# Reviewing a minibinder interface on a RES domain-containing protein

This site on a RES domain-containing protein poses a problem of mixed chemistry. Phenylalanine, tryptophan and leucine lie among small alanines and serines, with glutamines and an aspartate nearby. A binder has to cover the nonpolar surface while leaving the polar groups with partners, whether its own atoms or water.

Target sequence: MIAVYRLVKRKWLAQAFDGEGAKLYGGRWNSKGNACVYCAGSESLALLEILVHLNNSGVARHYAMLELQIAEAHILNARPDTLPPDWREEPAPQATASFGDAWLASGQSLALAVPSVIIPRESNYLLNVRHPEFQAVVATVKELEFVVDSRLK

Starting minibinder, 73 residues: SFSPRVEAAVAEVRRRIEEKAPELSPRMLGTLRNVSAVLELISQSDYSEGDKLAGIAAAGEEVDRLIREELAQ

Structure prediction before any mutation:
């Protein structure tokens, strides 16, 4: 078992694991129309991933830190040498979204571990909300105590 | 472990990509070749042969969908 982390707005805690945000807007590793949930391999990475998309870091004080447990046997690890060569580009390239879409369509694993663009030696985790093991992961969810340091801008 | 059936399934999806390559934009062709990395990831996993074949077939259908969308417009 390994722990993974997700920051969500407190007002949307009940929707934290429906995959609808990623489905509606897309992400680096999924196209619009493909539901999944993004998690980080650490609390600090979860915070960094949110901060890079916020115009104002003070908004993060309205977020809840969630911890989930996933079995390592249910993770496919996408090594950097197997990824599209442009996987770190901004804006996110079509190639990485198509990679994630193919993984979701395969149904092969609960989770896909991908390198973080922010900290490439650390991993983010996509969860397939349609995978048979997904509800067992949701059952492990707990809210952690989380305070954003006031020195973050 | 090695499975000739799994390897053949991966090779078949790759063959379909390359068969359409002259009709695809360089960007789409590059994308589909990168998607085939998911097939290798599945092939190398600890899942059963049956599960691998199912996952490769499903990922292959996503490849076919992308080709159809590209060629339609």
């Amino acid at each position: 078992m390994i722990a993974v982390y997700r920051l969500v707005k407190r007002k949307w805690l009940a929707q934290a694991f429906d995959g609808e945000g990623a489905k509606l807007y897309g992400g680096r590793w999924n196209s619009k129309g493909n539901a999944c949930v993004y998690c980080a391999g650490s609390e600090s990475l979860a915070l960094l991933e949110i901060l890079v998309h916020l115009n104002n870091s003070g908004v993060a004080r309205h977020y809840a830190m969630l911890e989930l447990q996933i079995a390592e046997a249910h993770i496919l690890n996408a090594r950097p040498d197997t990824l599209p060569p442009d996987w770190r580009e901004e804006p996110a390239p079509q190639a990485t979204a198509s990679f994630g879409d193919a993984w979701l369509a395969s149904g092969q694993s609960l989770a896909l571990a991908v390198p973080s663009v922010i900290i490439p030696r650390e991993s983010n985790y996509l969860l397939n909300v349609r995978h048979p093991e997904f509800q067992a992961v949701v059952a492990t969810v707990k809210e952690l105590e989380f305070v954003v340091d006031s020195r973050l801008k | 472990s090695f499975s000739p059936r799994v390897e053949a399934a991966v090779a078949e999806v790759r063959r379909r990509i390359e068969e359409k390559a002259p009709e695809l934009s360089p960007r789409m062709l590059g994308t589909l070749r990168n998607v085939s990395a998911v097939l290798e990831l599945i092939s190398q996993s600890d899942y059963s042969e049956g599960d691998k074949l199912a996952g490769i077939a499903a990922a292959g259908e996503e490849v076919d969908r992308l080709i159809r969308e590209e060629l339609a417009q």

All structures and effects on binding described here are computed, and none has been measured.

At the start, the binder's second helix lays Val35, Ala37 and Val38 around target Phe99 and Ala102, while binder Leu41 reaches the target strand at Leu76 to Ala78. The following binder loop meets target Gln108 and Ser109, and the third helix runs past target Asp101, Ala105 and Ser106. Each round makes one substitution in the working design, meaning the best design so far, and is judged against it.

## Around the target's Gln108 loop and the adjoining helix

Round 1 changes binder Gly55 to Leu, and predicted binding is far weaker. The glycine, in the third helix, only grazes target Ser106 and Gln108. With leucine, the binder cannot be placed reliably on the target. A plausible reading is that having no side chain here lets the helix approach closely, and leucine needs room that is not available. Gly55 stays.

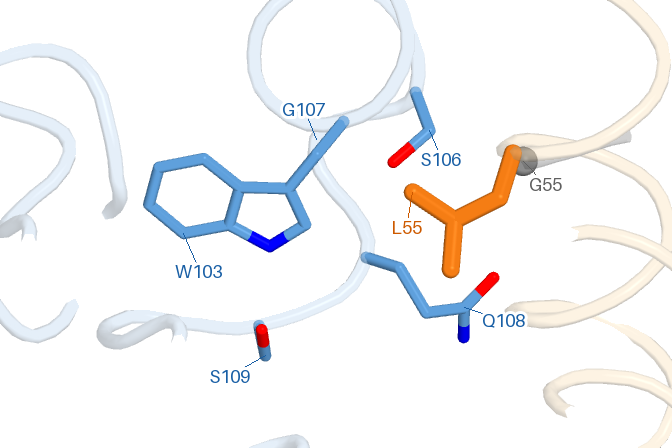
Gly55 to Leu, overlaid on the earlier design's pose, with the old residue in gray, the new one in orange and target Trp103 and Ser106 to Ser109 in blue. Here and below, any dashes link polar atoms that lie close in one sampled model; some don't hold up in repeat predictions, and the text doesn't count them.

In round 2, binder Tyr47 to Arg ranks far lower. From its loop, the tyrosine rests against target Gln108 and Ser109 and hydrogen-bonds to the Gln108 backbone. The arginine variant has no dependable bound structure. Arginine is a good hydrogen-bond donor, so that ability alone seems insufficient here, and the tyrosine is retained.

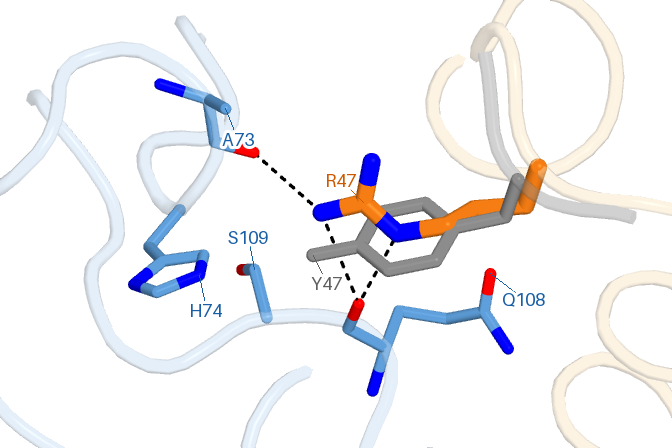
Binder Tyr47 to Arg, beside target Ala73, His74, Gln108 and Ser109.

Round 3 takes binder Tyr47 to Met, and the modelled interaction gets much weaker. No trustworthy arrangement emerges from which to read new contacts. Methionine offers nonpolar bulk, but it is flexible and lacks both the flat ring and the hydroxyl, either of which may matter against the target loop. The substitution is dropped.

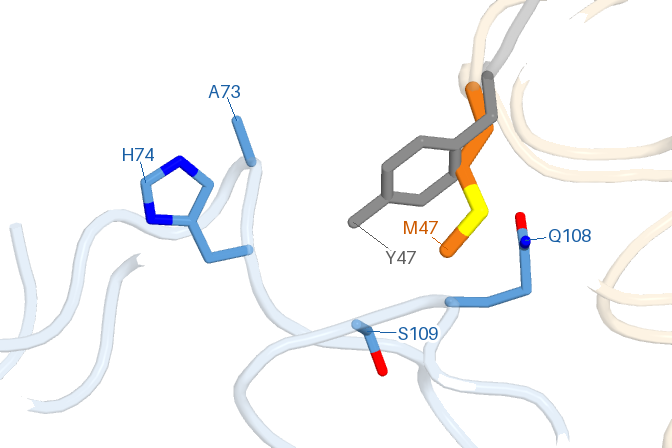
Binder Tyr47 to Met, with target Ala73, His74, Gln108 and Ser109.

With binder Tyr47 to His in round 4, predicted binding is essentially unchanged. Histidine hydrogen-bonds to target Gln108, although it does not reproduce the tyrosine's packing. Both residues combine an aromatic ring with a hydrogen-bonding group, which may be what arginine and methionine lack. With nothing gained, the working design keeps tyrosine.

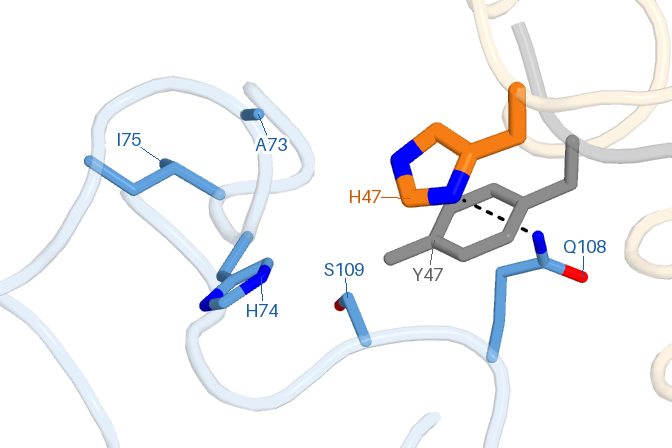
Binder Tyr47 to His, near target Ala73, His74, Ile75, Gln108 and Ser109.

Round 5, binder Val38 to Tyr, is expected to hurt badly. The valine projects from the second helix onto target Phe99, Ala102 and Trp103, the hydrophobic center of the site. The tyrosine variant finds no convincing placement. Its long ring probably overfills a space suited to a compact branched side chain, so Val38 remains.

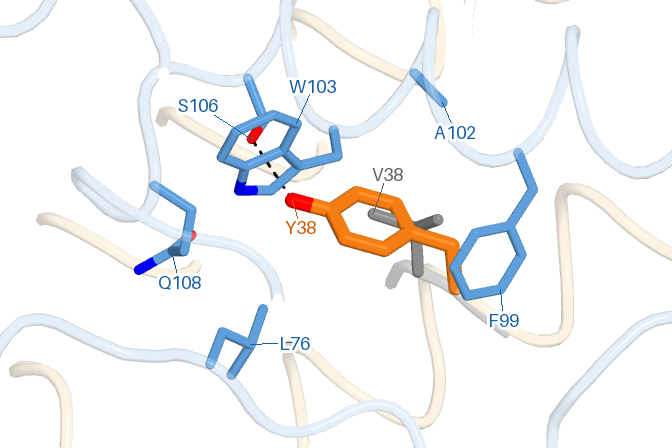
Binder Val38 to Tyr, among target Leu76, Phe99, Ala102, Trp103, Ser106 and Gln108.

Round 6 changes binder Tyr47 to Leu, and predicted binding is sharply reduced. The tyrosine's contacts with target Gln108 and Ser109 give way to an uncertain complex. Leucine has neither a ring nor a polar side-chain group, so the result supports the inference that this position needs more than hydrophobic bulk. Tyrosine stays.

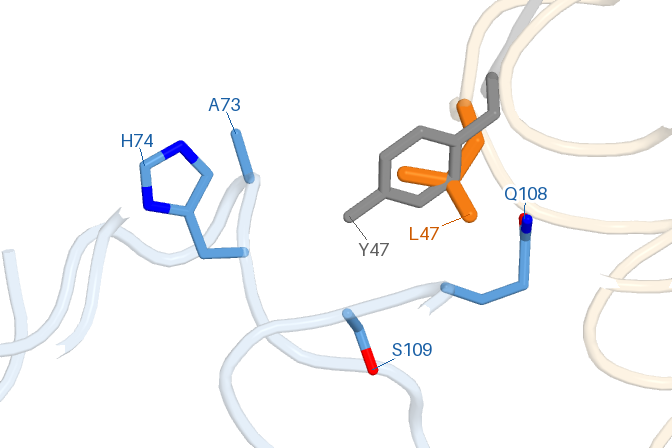
Binder Tyr47 to Leu, alongside target Ala73, His74, Gln108 and Ser109.

## Both flanks of the target's Phe99 helix

In round 7, binder Ala37 to Leu makes predicted binding stronger. The alanine, on the second helix, touches target Thr82 and Phe99. Leucine keeps the Phe99 contact and meets target Pro84 in place of Thr82. The gain likely comes from a larger nonpolar side chain spanning the proline and phenylalanine rings and shielding them from water. Leu37 enters the working design.

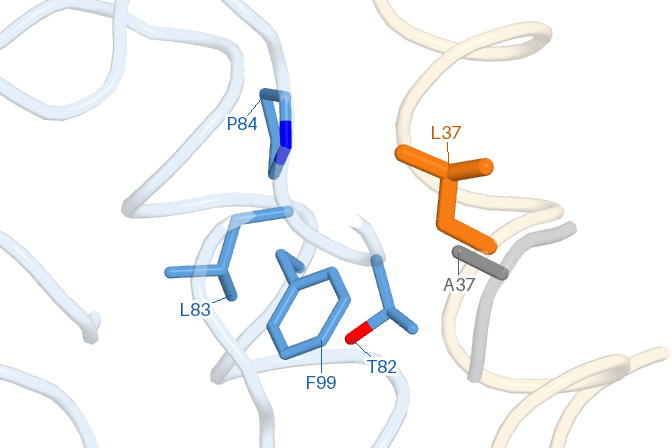
Binder Ala37 to Leu, with target Thr82, Leu83, Pro84 and Phe99.

Round 8 takes binder Ala59 to His, and the design ranks much lower. This third-helix alanine lies against target Ser106, whereas the histidine variant has no well-defined position on the target. Ala59 is about one helical turn from binder Gly55, and the two results suggest little clearance along that face. Alanine is kept.

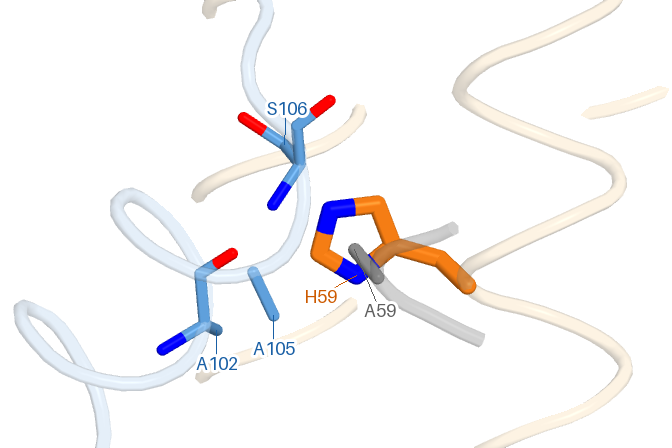
Binder Ala59 to His, opposite target Ala102, Ala105 and Ser106.

After binder Ile42 to Met in round 9, the modelled interaction is far weaker. Isoleucine, late in the second helix, presses against target Gln108. Methionine is similar in size and also nonpolar, yet it leaves the binding geometry unresolved. Isoleucine's branched, less flexible shape may matter, though the contacts do not establish this. Ile42 stays.

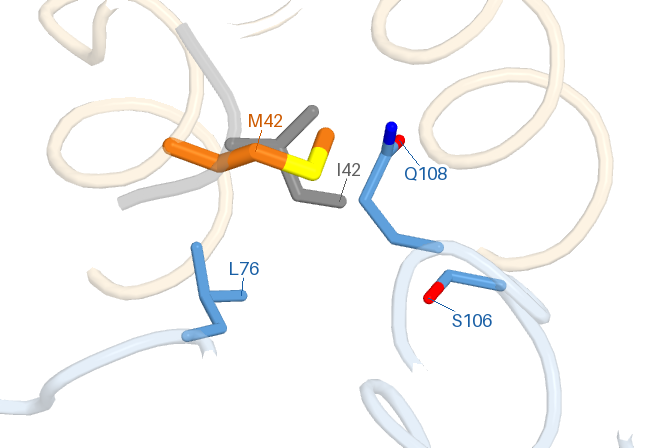
Binder Ile42 to Met, overlaid on the earlier design's pose, with target Leu76, Ser106 and Gln108.

Round 10 changes binder Glu62 to Tyr, and predicted binding is improved. In the working design, this third-helix glutamate contacts only target Ala105, while tyrosine lies across target Asp101, Ala102 and Ala105. Small alanines leave a shallow surface that a flat ring can plausibly cover. Removing the negative charge may also help, since Glu62 sits close to the like-charged target Asp101 in the starting model. Tyr62 is carried forward with Leu37.

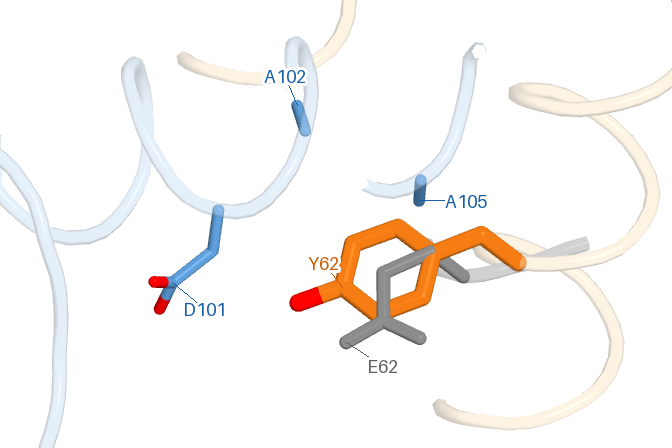
Binder Glu62 to Tyr, facing target Asp101, Ala102 and Ala105.

Binder Ile42 to Glu, in round 11, greatly reduces predicted binding. Isoleucine's fit against target Gln108 is again replaced by a complex too uncertain to interpret. Partly burying a carboxylate would be costly, but charge cannot explain the similar result with methionine. Loss of the branched shape is an inference that fits both, and isoleucine remains.

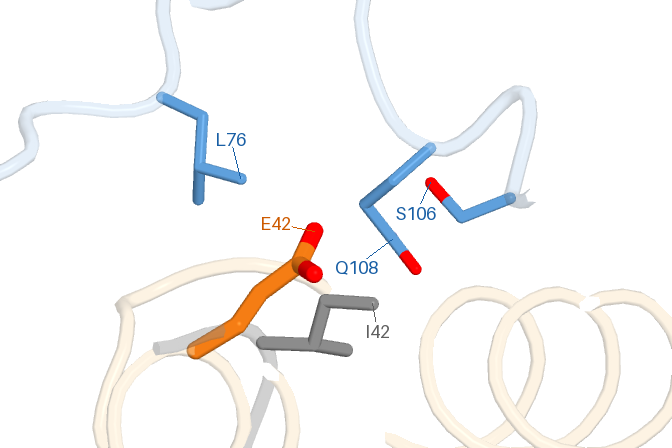
Binder Ile42 to Glu, superposed on the earlier design's pose, with target Leu76, Ser106 and Gln108.

## The ends of the site, at target Gln94 and Gln108

Round 12 takes binder Arg27 to Glu, and predicted binding is about the same. The arginine, early in the second helix, leans on target Gln94 and hydrogen-bonds to it. Glutamate makes no persistent contact with the target. That even a charge reversal is tolerated suggests a peripheral hydrogen bond that water can readily replace. The working design retains Arg27.

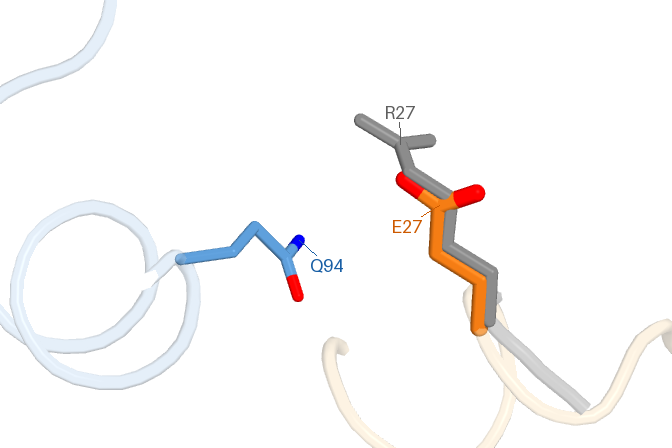
Binder Arg27 to Glu, shown with target Gln94.

In round 13, binder Lys52 to Arg ranks about level with the working design. At this third-helix position, either residue only brushes target Gln108. Binder Tyr47 also stops packing against Gln108, with no evident net cost. Keeping the same charge at a marginal contact seems to change little, and the substitution is not adopted.

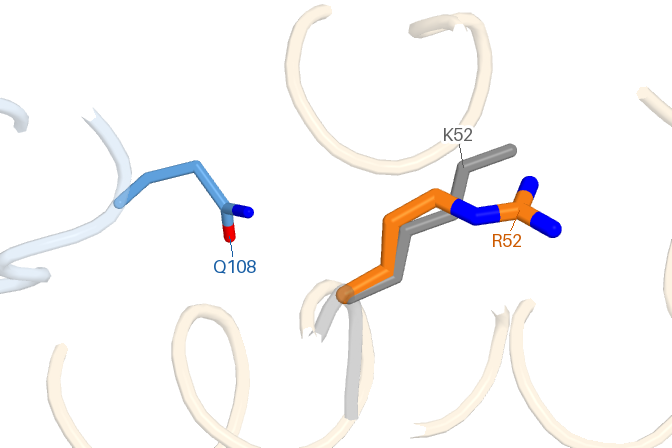
Binder Lys52 to Arg, shown with target Gln108.

## Along the target helix and its neighboring loops

Round 14, binder Asn34 to Pro, is expected to help. In the working design, the asparagine touches only target Ala95, whereas proline fits against target Ala95, Ser98 and Phe99. Proline is usually risky within a helix because it lacks a backbone amide hydrogen and can force a bend. At this point in the second helix, the fit of its compact nonpolar ring appears to outweigh any such cost. Pro34 joins Leu37 and Tyr62 in the working design.

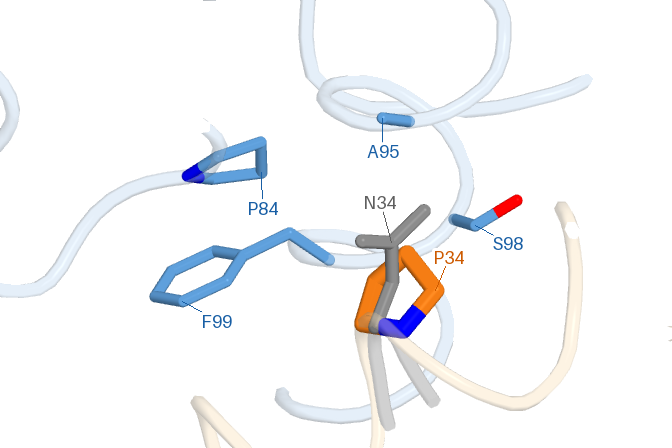
Binder Asn34 to Pro, among target Pro84, Ala95, Ser98 and Phe99.

Round 15 changes binder Ala58 to Ser, and the modelled interaction holds roughly steady. Both side chains sit against target Ser106, and in the variant binder Ala59 also comes back into contact with it. Serine is probably small enough for this closely approaching part of the third helix, but its hydroxyl brings no apparent advantage. Ala58 is kept.

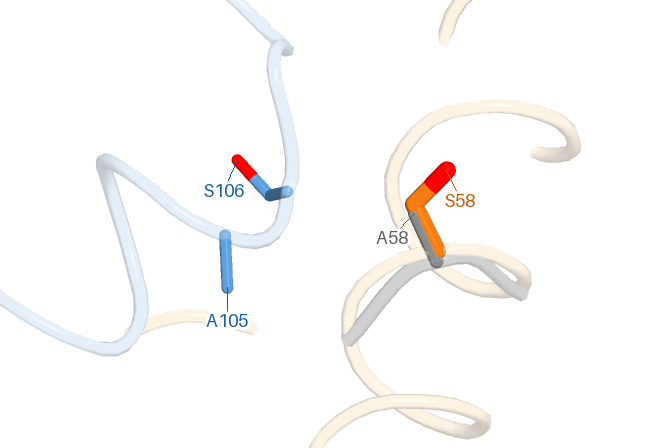
Binder Ala58 to Ser, next to target Ala105 and Ser106.

With binder Leu37 to Tyr in round 16, predicted binding is effectively unchanged. Tyrosine preserves leucine's contacts with target Pro84 and Phe99 and extends to target Leu83 and Pro85. Meanwhile, binder Pro34 loses its contact with Phe99, so the gain and loss may cancel. The position seems to reward more bulk than alanine, with no further return beyond leucine, which stays.

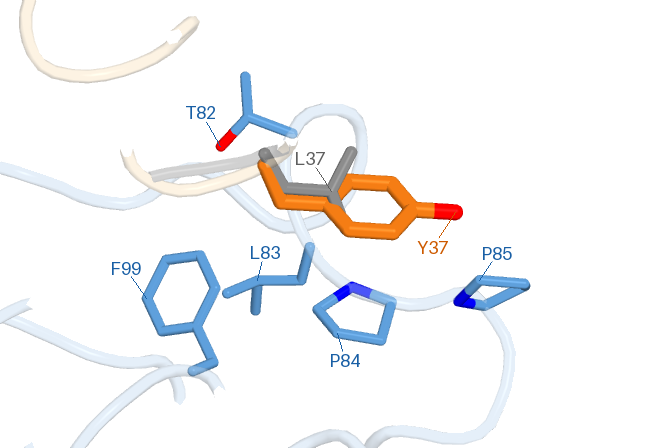
Binder Leu37 to Tyr, with target Thr82 to Pro85 and Phe99.

Round 17 repeats binder Lys52 to Arg, now with Pro34 present, and the ranking again hardly moves. Lysine and arginine each skim target Gln108, and binder Tyr47 once more loses its packing there. The proline elsewhere in the interface apparently does not alter this position's tolerance. Lys52 remains.

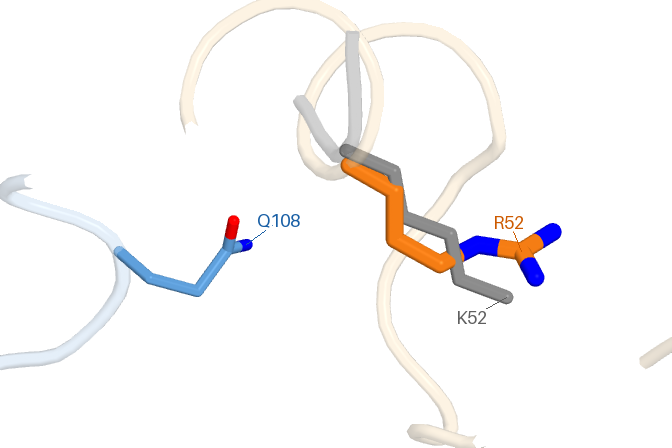
Binder Lys52 to Arg, beside target Gln108.

In round 18, binder Arg27 to Gln leaves predicted binding about where it is. By this stage the arginine makes only glancing contact with target Gln94, and glutamine forms a backbone-mediated hydrogen bond with that residue. Together with the glutamate result, this suggests that making or losing a hydrogen bond here counts for little. Arg27 stays.

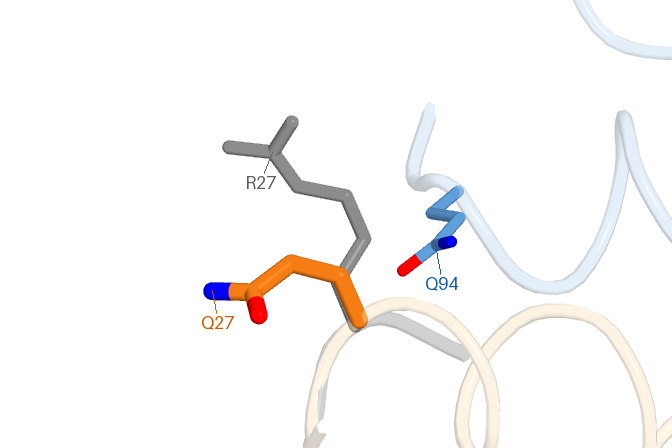
Binder Arg27 to Gln, beside target Gln94.

## The whole interface

The best design overall combines Ala37 to Leu, Glu62 to Tyr and Asn34 to Pro. It ranks far higher than the starting design, and its interface is predicted with confidence.

Final sequence: SFSPRVEAAVAEVRRRIEEKAPELSPRMLGTLRPVSLVLELISQSDYSEGDKLAGIAAAGEYVDRLIREELAQ

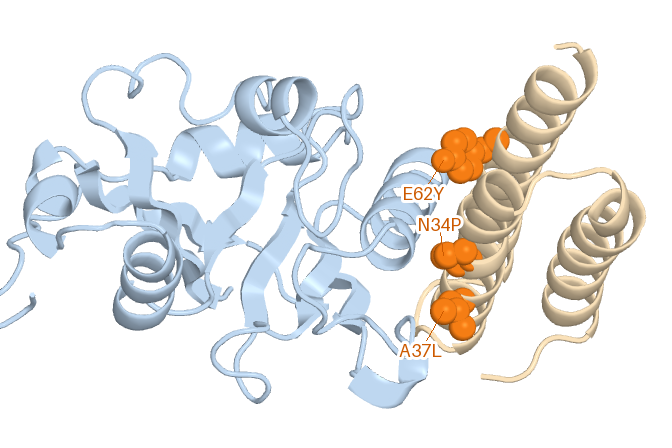
The final complex, with the target in pale blue, the binder in pale orange and the substituted side chains Pro34, Leu37 and Tyr62 as orange spheres.

The predictions favor a continuous nonpolar face on the binder's second helix. Binder Pro34, Leu37, Val38 and Leu41 surround target Phe99, with Val38 also reaching target Ala102 and Trp103. Proline suits binder position 34, leucine or tyrosine suits 37, and compact valine suits 38. Binder Val35, on target Ala102, and binder Leu41, which also meets target Leu76 and Ala78, are never varied, so their preferences remain open. On the third helix, tyrosine is favored over glutamate at position 62, where it finally covers target Ala102 and Ala105.

Around target Gln108, the predictions favor isoleucine at binder position 42 and a ring capable of hydrogen bonding, tyrosine or histidine, at 47. In the final model, binder Tyr47 still rests on target Gln108 and Ser109, but its hydrogen bond goes to the backbone of target Ala73. Binder Asp51 makes a backbone hydrogen bond with target Gln108, and binder Thr31 hydrogen-bonds to target Gln94, though neither contribution is tested. Binder positions 55, 58 and 59, facing target Ser106, appear best kept small.

The substitutions to avoid, according to these predictions, are bulky residues at binder positions 38, 55 and 59, methionine or glutamate at 42, and arginine, methionine or leucine at 47. The polar exchanges tried at 27 and 52 make little difference. The predicted gains come from extending nonpolar packing around target Pro84, Phe99 and Ala102 while preserving the close fit beside target Ser106 and Gln108.